# Mutating a helical minibinder against a sigma-70 region 4 protein

The starting design is a 90-residue minibinder with two helices joined by a long acidic loop. It sits against a mostly helical surface of its target, an RNA polymerase sigma-70 region 4 domain-containing protein from Candidatus Accumulibacter.

Target sequence: MAANLRQRVTAVNGLLAAVYGEDARLSVVLERLGANEQEIGHFREHAVAEACDGVVDAVNTCFQGLRTGNRDFLVLSRRLGLDGDVATLQEIGDEVGVTRERVRQLEERARLKCGAPRNRNAVEATLRQILVSMRSRRLSHDLGAPNDVP

Starting binder: DEEFIERIANRIRNIINRIFDFIVRLIRRAAGGDGEEEEDEEEDEEEEEEYGEGNPLVRAIVDYLILIAVVIKAALKSIVYRIEEILLRQ

Backbone model:
């Protein structure tokens, strides 16, 4: 059982919801980027970890371009459970040396920053690249159809 | 055996992450990293994005450079994932 992976997908969908505002799951975003049902099914079986890592990493990198980005993303990541179990405000406060209320404020700020277009652009660029990599592997291994480009 | 392959792949991905974290910091400093204090102050100065110092053109350039860094990092990590996948299927 890949319970850890299922937990991570749930957390990543939470991050996507912050990035897109609402109703965003990994499969929905992949479909918008042109993945067909067979490709999404293959993603579920073989590339979920890479996609999750890519989404988290794309947003994290965008945050590191901001002055307080390391702290903001750390708080958001711990609250969403991107690294494991969801942390409470108090647990994060104890870890970073601030009050519970300060953690809540940092989380709110981080969620607002997720809405900036740079984050969506980075997520989509990353996922599109993973799709291209999957398609290229099919081409080099099987009779992949390079004429799949419409 | 499978755990060993996963550990090595994770290490390589972490190294890639660390390299690009450094690059992004360099981009930020080049765009105007003066006055970057340790963030020990707990009060927010709302809407201070801190790079570009309010210049919209510099902010756009930095955002674009960061996007390029994201794409290159993803490409490198995708190669690691493909190699990991091949090794684990055997």
């Amino acid at each position: 059982m890949a319970a850890n992976l299922r937990q991570r997908v749930t957390a990543v969908n939470g991050l996507l919801a912050a990035v897109y505002g609402e109703d965003a799951r990994l499969s929905v975003v992949l479909e918008r980027l042109g993945a067909n049902e067979q490709e999404i099914g293959h993603f579920r079986e073989h590339a979920v970890a890479e996609a999750c890592d890519g989404v988290v990493d794309a947003v994290n990198t965008c945050f590191q371009g901001l002055r307080t980005g390391n702290r903001d993303f750390l708080v958001l990541s711990r609250r969403l459970g991107l690294d494991g179990d969801v942390a409470t405000l108090q647990e994060i406060g104890d870890e970073v040396g601030v009050t519970r209320e300060r953690v809540r404020q940092l989380e709110e700020r981080a969620r607002l920053k997720c809405g900036a277009p740079r984050n969506r652009n980075a997520v989509e660029a990353t996922l599109r690249q993973i799709l291209v990599s999957m398609r290229s592997r099919r081409l080099s291994h099987d009779l992949g159809a390079p004429n799949d480009v419409p | 055996d499978e755990e060993f392959i996963e550990r090595i792949a994770n290490r390589i991905r972490n190294i890639i992450n660390r390299i690009f974290d450094f690059i992004v910091r360099l981009i930020r400093r080049a765009a105007g990293g003066d006055g970057e204090e340790e963030e020990d102050e707990e009060e927010d100065e709302e809407e201070e994005e801190e790079y570009g110092e309010g210049n919209p053109l510099v902010r756009a350039i930095v955002d674009y450079l960061i996007l390029i860094a994201v794409v290159i990092k993803a490409a490198l990590k995708s190669i690691v994932y493909r190699i990991e996948e091949i090794l684990l299927r055997q």

All structures and outcomes here are computed predictions, with no experimental check.

Binder helix 1 lies against target T61, Q64, G65 and L66, while the loop reaches target R67. Helix 2 rests I66, L67 and V70 on a patch formed by target A58, T61 and A122. On either side are salt bridges: binder D63 to target R118, binder K73 and K77 to target D57, and binder E85 to target R137. Below, residues belong to the binder unless marked as the target's.

## Candidate 1: E36D+Y81D

The predicted effect of E36D+Y81D is negative. In helix 2, Y81 lies against target E50 and hydrogen-bonds to target D53. Aspartate gives up both contacts and puts a negative charge beside target E50. The binder shifts, and K77 loses its salt bridge to target D53. Loop residue E36 only grazes the target, so Y81D is the likelier cause.

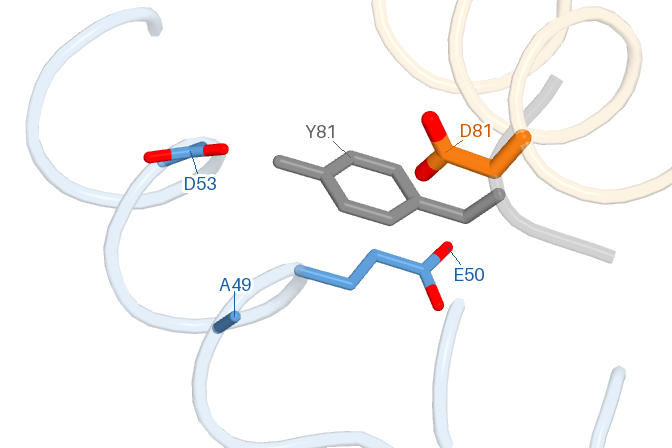
Y81D, with the old side chain gray, the new one orange, and target A49, E50 and D53 blue. Only one of the repeated predictions is pictured each time, with dashes for its possible hydrogen bonds; some don't hold up in repeat predictions, and the text doesn't count them.

## Candidate 2: R82A+E85L

R82A+E85L is expected to leave affinity about the same. Near the end of helix 2, A82 removes a positive charge beside target R137 but sacrifices a hydrogen bond to target S133. L85 loses the salt bridge to target R137. Relieved repulsion and lost bonds may cancel.

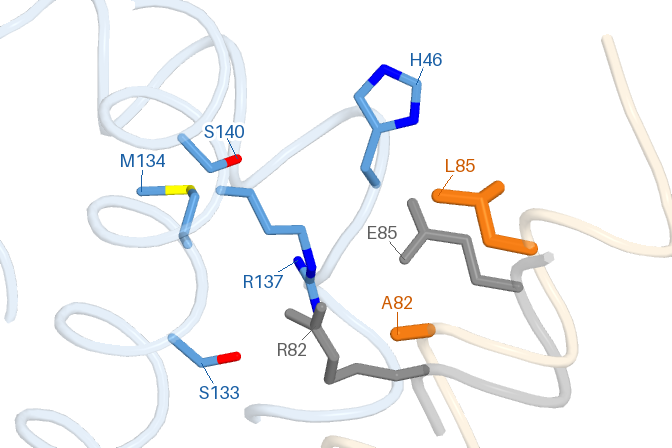
R82A+E85L near target H46, S133 and R137.

## Candidate 3: A74L+R82E

With A74L+R82E, the design is far less likely to bind, by the model. No reliable pose emerges, so there are no new contacts to interpret. Glutamate should complement target R137, which casts suspicion on leucine crowding the space where A74 faces target T126 and Q129. Neither mutation is tested alone.

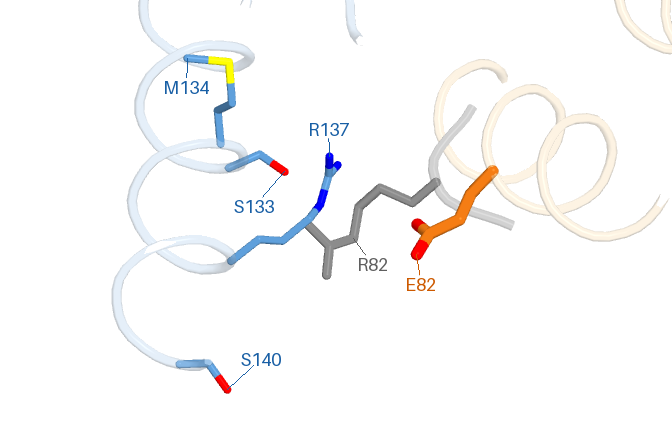
R82E with target S133, M134, R137 and S140.

## Candidate 4: E36L+D44L

The predicted effect of E36L+D44L is neutral. Position 36 loses its faint contact with target R67, and L44 merely brushes target T68. Neither loop leucine appears to find anywhere to bury itself.

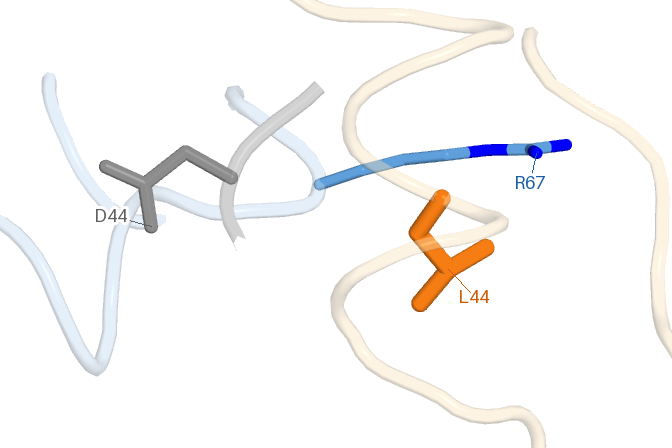
D44L near target R67, with the old binder overlaid on the new pose.

## Candidate 5: D21L+V71S

D21L+V71S is predicted to leave binding essentially unchanged. In helix 1, L21 exchanges a hydrogen bond to target Q64 for packing against target N60, T61 and Q64, plausibly an even trade. Position 71 only skims target A125 and Q129 with either side chain.

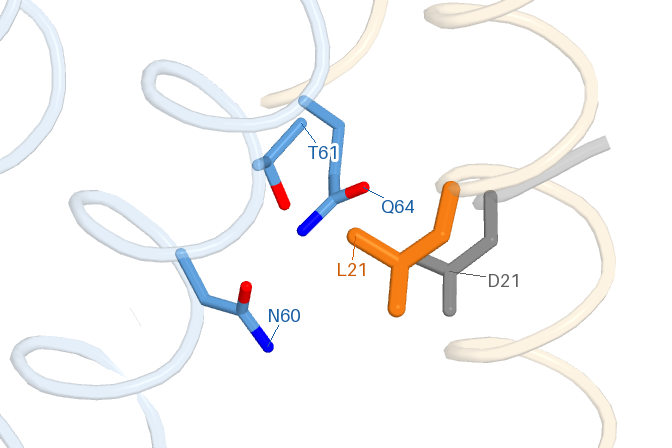
D21L beside target N60, T61 and Q64.

## Candidate 6: E50W+Y81R

E50W+Y81R is expected to reduce affinity. In the loop, W50 still leans on target R67 but loses the hydrogen bond to its backbone. R81 stays against target E50 without tyrosine's bond to target D53. The pose moves, and K77 again separates from target D53. Charge complementarity may not be enough at position 81, though the loop mutation could also be responsible.

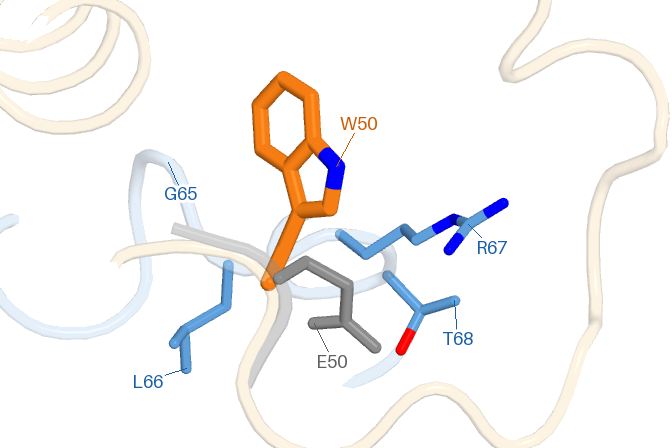
Binder E50W beside target G65, L66, R67 and T68.

## Candidate 7: A75Q+R82S

A75Q+R82S is predicted to boost binding and becomes the working design. In helix 2, Q75 adds a hydrogen bond to target Q129, which alanine only rests against. S82 hydrogen-bonds to target R137, replacing a close approach of two arginines. The binder shifts, and K73 loses its bond to target T61. Neutral polar side chains seem to suit this stretch, although their contributions cannot be separated.

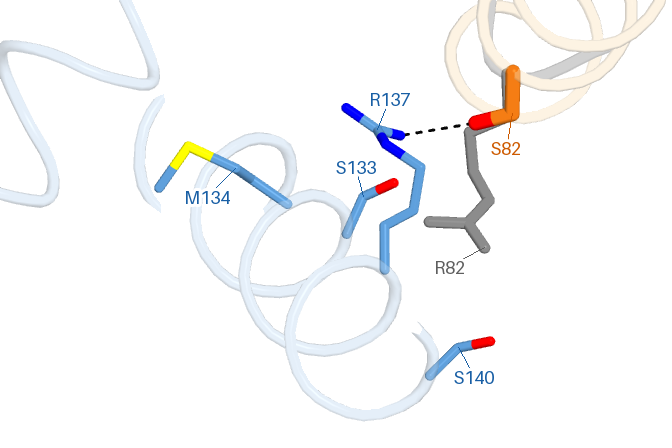
R82S with target S133, M134, R137 and S140.

## Candidate 8: E47L+K73N

By the model, E47L+K73N is about as likely to bind as the working design. Loop position 47 moves from target R109 to target L112. The short N73 drops the salt bridge to target D57 and hardly reaches target T61. New hydrogen bonds from helix 1, N17 to target D57 and D21 to target N60, may compensate.

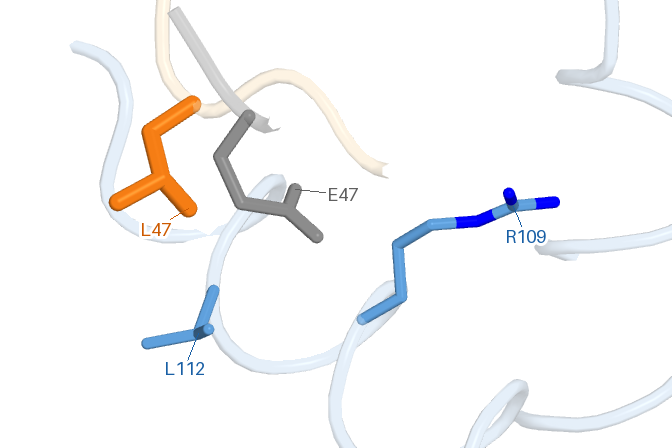
E47L near target R109 and L112.

## Candidate 9: E47D+K73N

Expected affinity holds steady with E47D+K73N. D47 leaves target R109 and only grazes target K113. The salt bridge from position 73 disappears again and the same helix 1 bonds appear, suggesting that this rearrangement follows from the shared K73N.

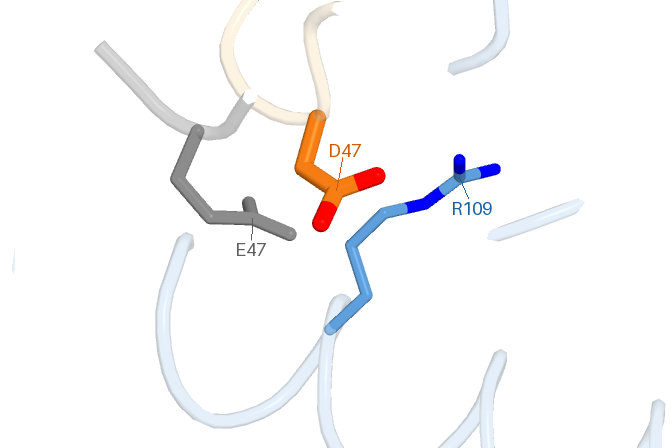
E47D near target R109.

## Candidate 10: V24Q+K77H

V24Q+K77H is predicted to diminish binding sharply. In the working design, V24 sits against target Q64, and K77 bridges target D53 and D57. Histidine is shorter than lysine and mostly uncharged, so it probably serves that acidic pair poorly, while glutamine adds polar bulk to helix 1. The mutant cannot be placed with confidence, leaving either explanation open.

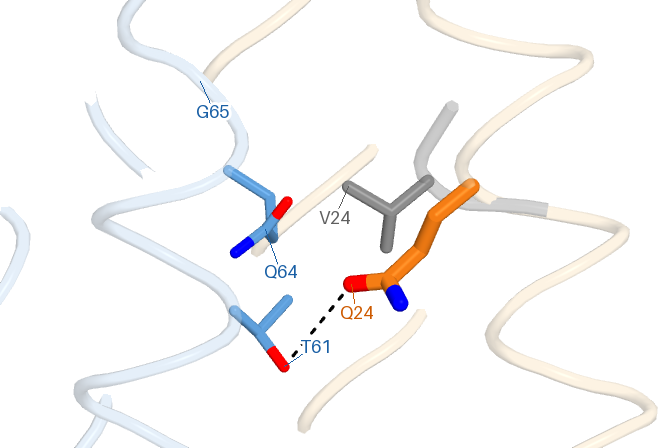
V24Q with target T61, Q64 and G65.

## Candidate 11: D21N+K73Q

D21N+K73Q is expected to enhance affinity, and both mutations join the working design. N21 switches its hydrogen bond from target Q64 to target T61. Q73 also bonds to that threonine, giving up the salt bridge to target D57. Meanwhile, N17 bonds to target D57 and R25 to target Q64, although K77 loses its bridge to target D53. Glutamine's extra length may give it a reach that N73 lacks, but D21N could contribute too.

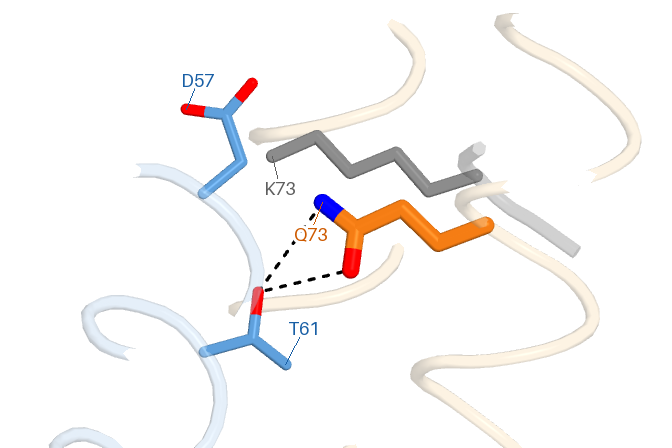
K73Q beside target D57 and T61.

## Candidate 12: E42D+E49D+E85F

For E42D+E49D+E85F, the predicted effect is negligible. D49 loses a salt bridge to target K113, F85 loses one to target R137, and D42 only brushes target R67. K77 regains target D53, which may offset the losses.

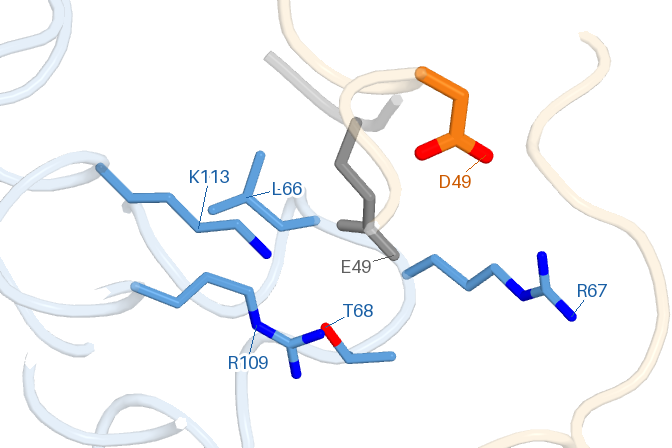
E49D with target L66, R67 and K113.

## Candidate 13: D34V+E42D+E49D

D34V+E42D+E49D makes no appreciable difference to predicted binding. Loop positions 34 and 42 have no lasting target contact before or after. D49 again loses target K113, this time with no gain elsewhere, so that salt bridge seems to contribute little.

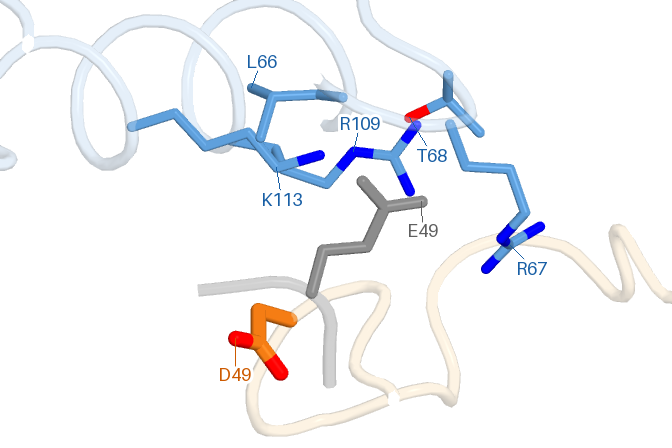
E49D with target R67, T68, R109 and K113.

## Candidate 14: D34E+E49D+E50D

D34E+E49D+E50D leaves the design about as likely to bind, by the model. D49 gives up target K113, while D50 gains a salt bridge to target R118 and Y51 settles against that arginine. E34 only skims target R67. The loop seems able to swap basic partners at little cost or benefit.

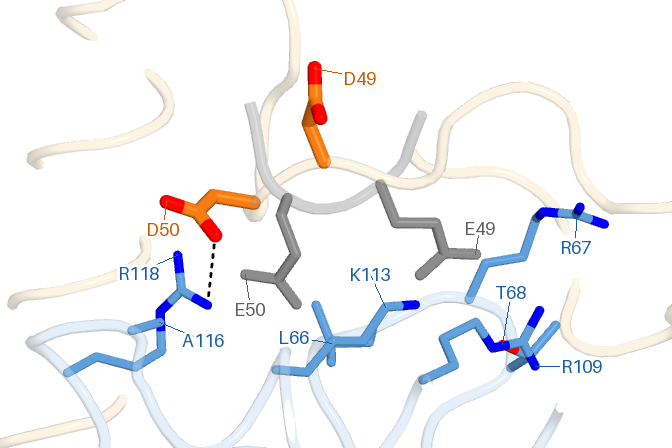
Binder E49D+E50D near target L66, K113 and R118.

## Candidate 15: E36P+D44S+E49W

No real change in affinity is expected from E36P+D44S+E49W. P36 stays marginally in contact with target R67, S44 drifts from target R109, and W49 loses target K113 without finding another partner. A new hydrogen bond from Y51 to target R118 brings no evident net gain.

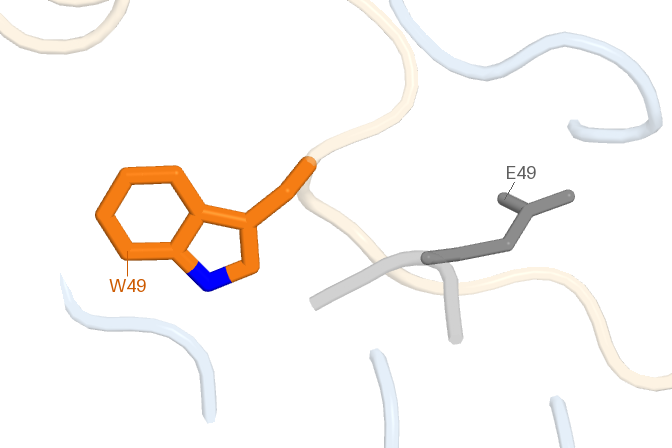
E49W, with the old binder overlaid on the new pose and no target residue near enough to draw.

## Candidate 16: E41N+E45K+Y81W

The predicted effect of E41N+E45K+Y81W is positive, and all three enter the working design. W81 loses tyrosine's hydrogen bond but spreads across target A49, E50 and D53, and K77 recovers its bridge to target D53. In the loop, N41 and K45 let go of target R71 and T68, respectively. A broader aromatic surface is a plausible cause, consistent with the setbacks involving D81 and R81, though the loop's reduced negative charge could also matter.

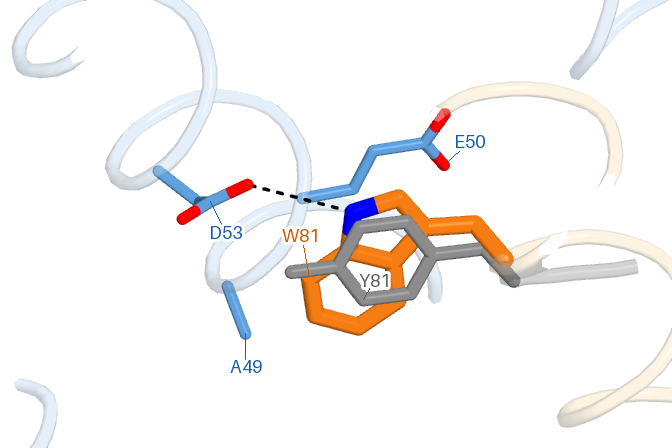
Y81W beside target A49, E50 and D53.

## Candidate 17: R25S+D63W+Q75I

R25S+D63W+Q75I is predicted to diminish binding and is not kept. S25 loses arginine's hydrogen bond and packing with target Q64. W63 covers target C62, G65, L66 and R118 but forfeits the salt bridge to that arginine, while I75 still touches target Q129. N21 and V24 also lose contacts with target T61, so the added bulk may loosen helix 1, though R25S could do that too.

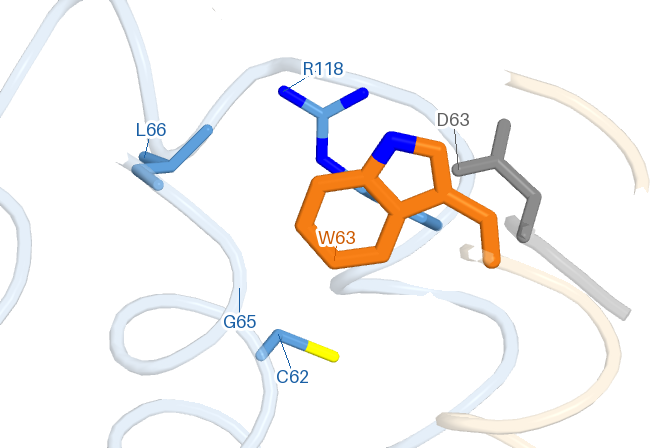
D63W among target C62, G65, L66 and R118.

## The resulting design: D21N+E41N+E45K+K73Q+A75Q+Y81W+R82S

The best design is candidate 16, which includes the mutations from candidates 7 and 11. By the model, it is far more likely to bind than the start, and its interface is confidently predicted.

Final binder: DEEFIERIANRIRNIINRIFNFIVRLIRRAAGGDGEEEEDNEEDKEEEEEYGEGNPLVRAIVDYLILIAVVIQAQLKSIVWSIEEILLRQ

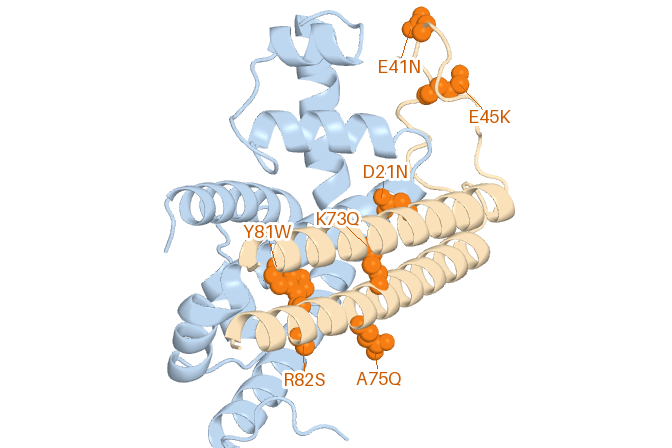
The final complex, with the target pale blue, the binder pale orange, and side chains that differ from the start as orange spheres.

## What this target wants from a binder

The predictions favor an interface carried by the two helices. At its center, nonpolar V24, I66, L67 and V70 are flanked by neutral amides: N21 and Q73 bond to target T61, and N17 to target D57. Further along helix 2, they favor glutamine at 75 against target Q129, a large aromatic at 81 over target A49, E50 and D53, and a small polar residue at 82 beside target S133 and R137.

They also favor keeping K77 for the target's acidic pair, D63 for target R118, R25 for target Q64, and a small residue at 74. Charged replacements at 81, bulk at 63 or 74, and V24Q+K77H all accompany weaker predicted binding and are best avoided. Because every candidate combines mutations, these assignments to single positions remain inferences. E85 and most of the tested loop positions appear tolerant of change, and adding hydrophobic residues there brings no predicted benefit.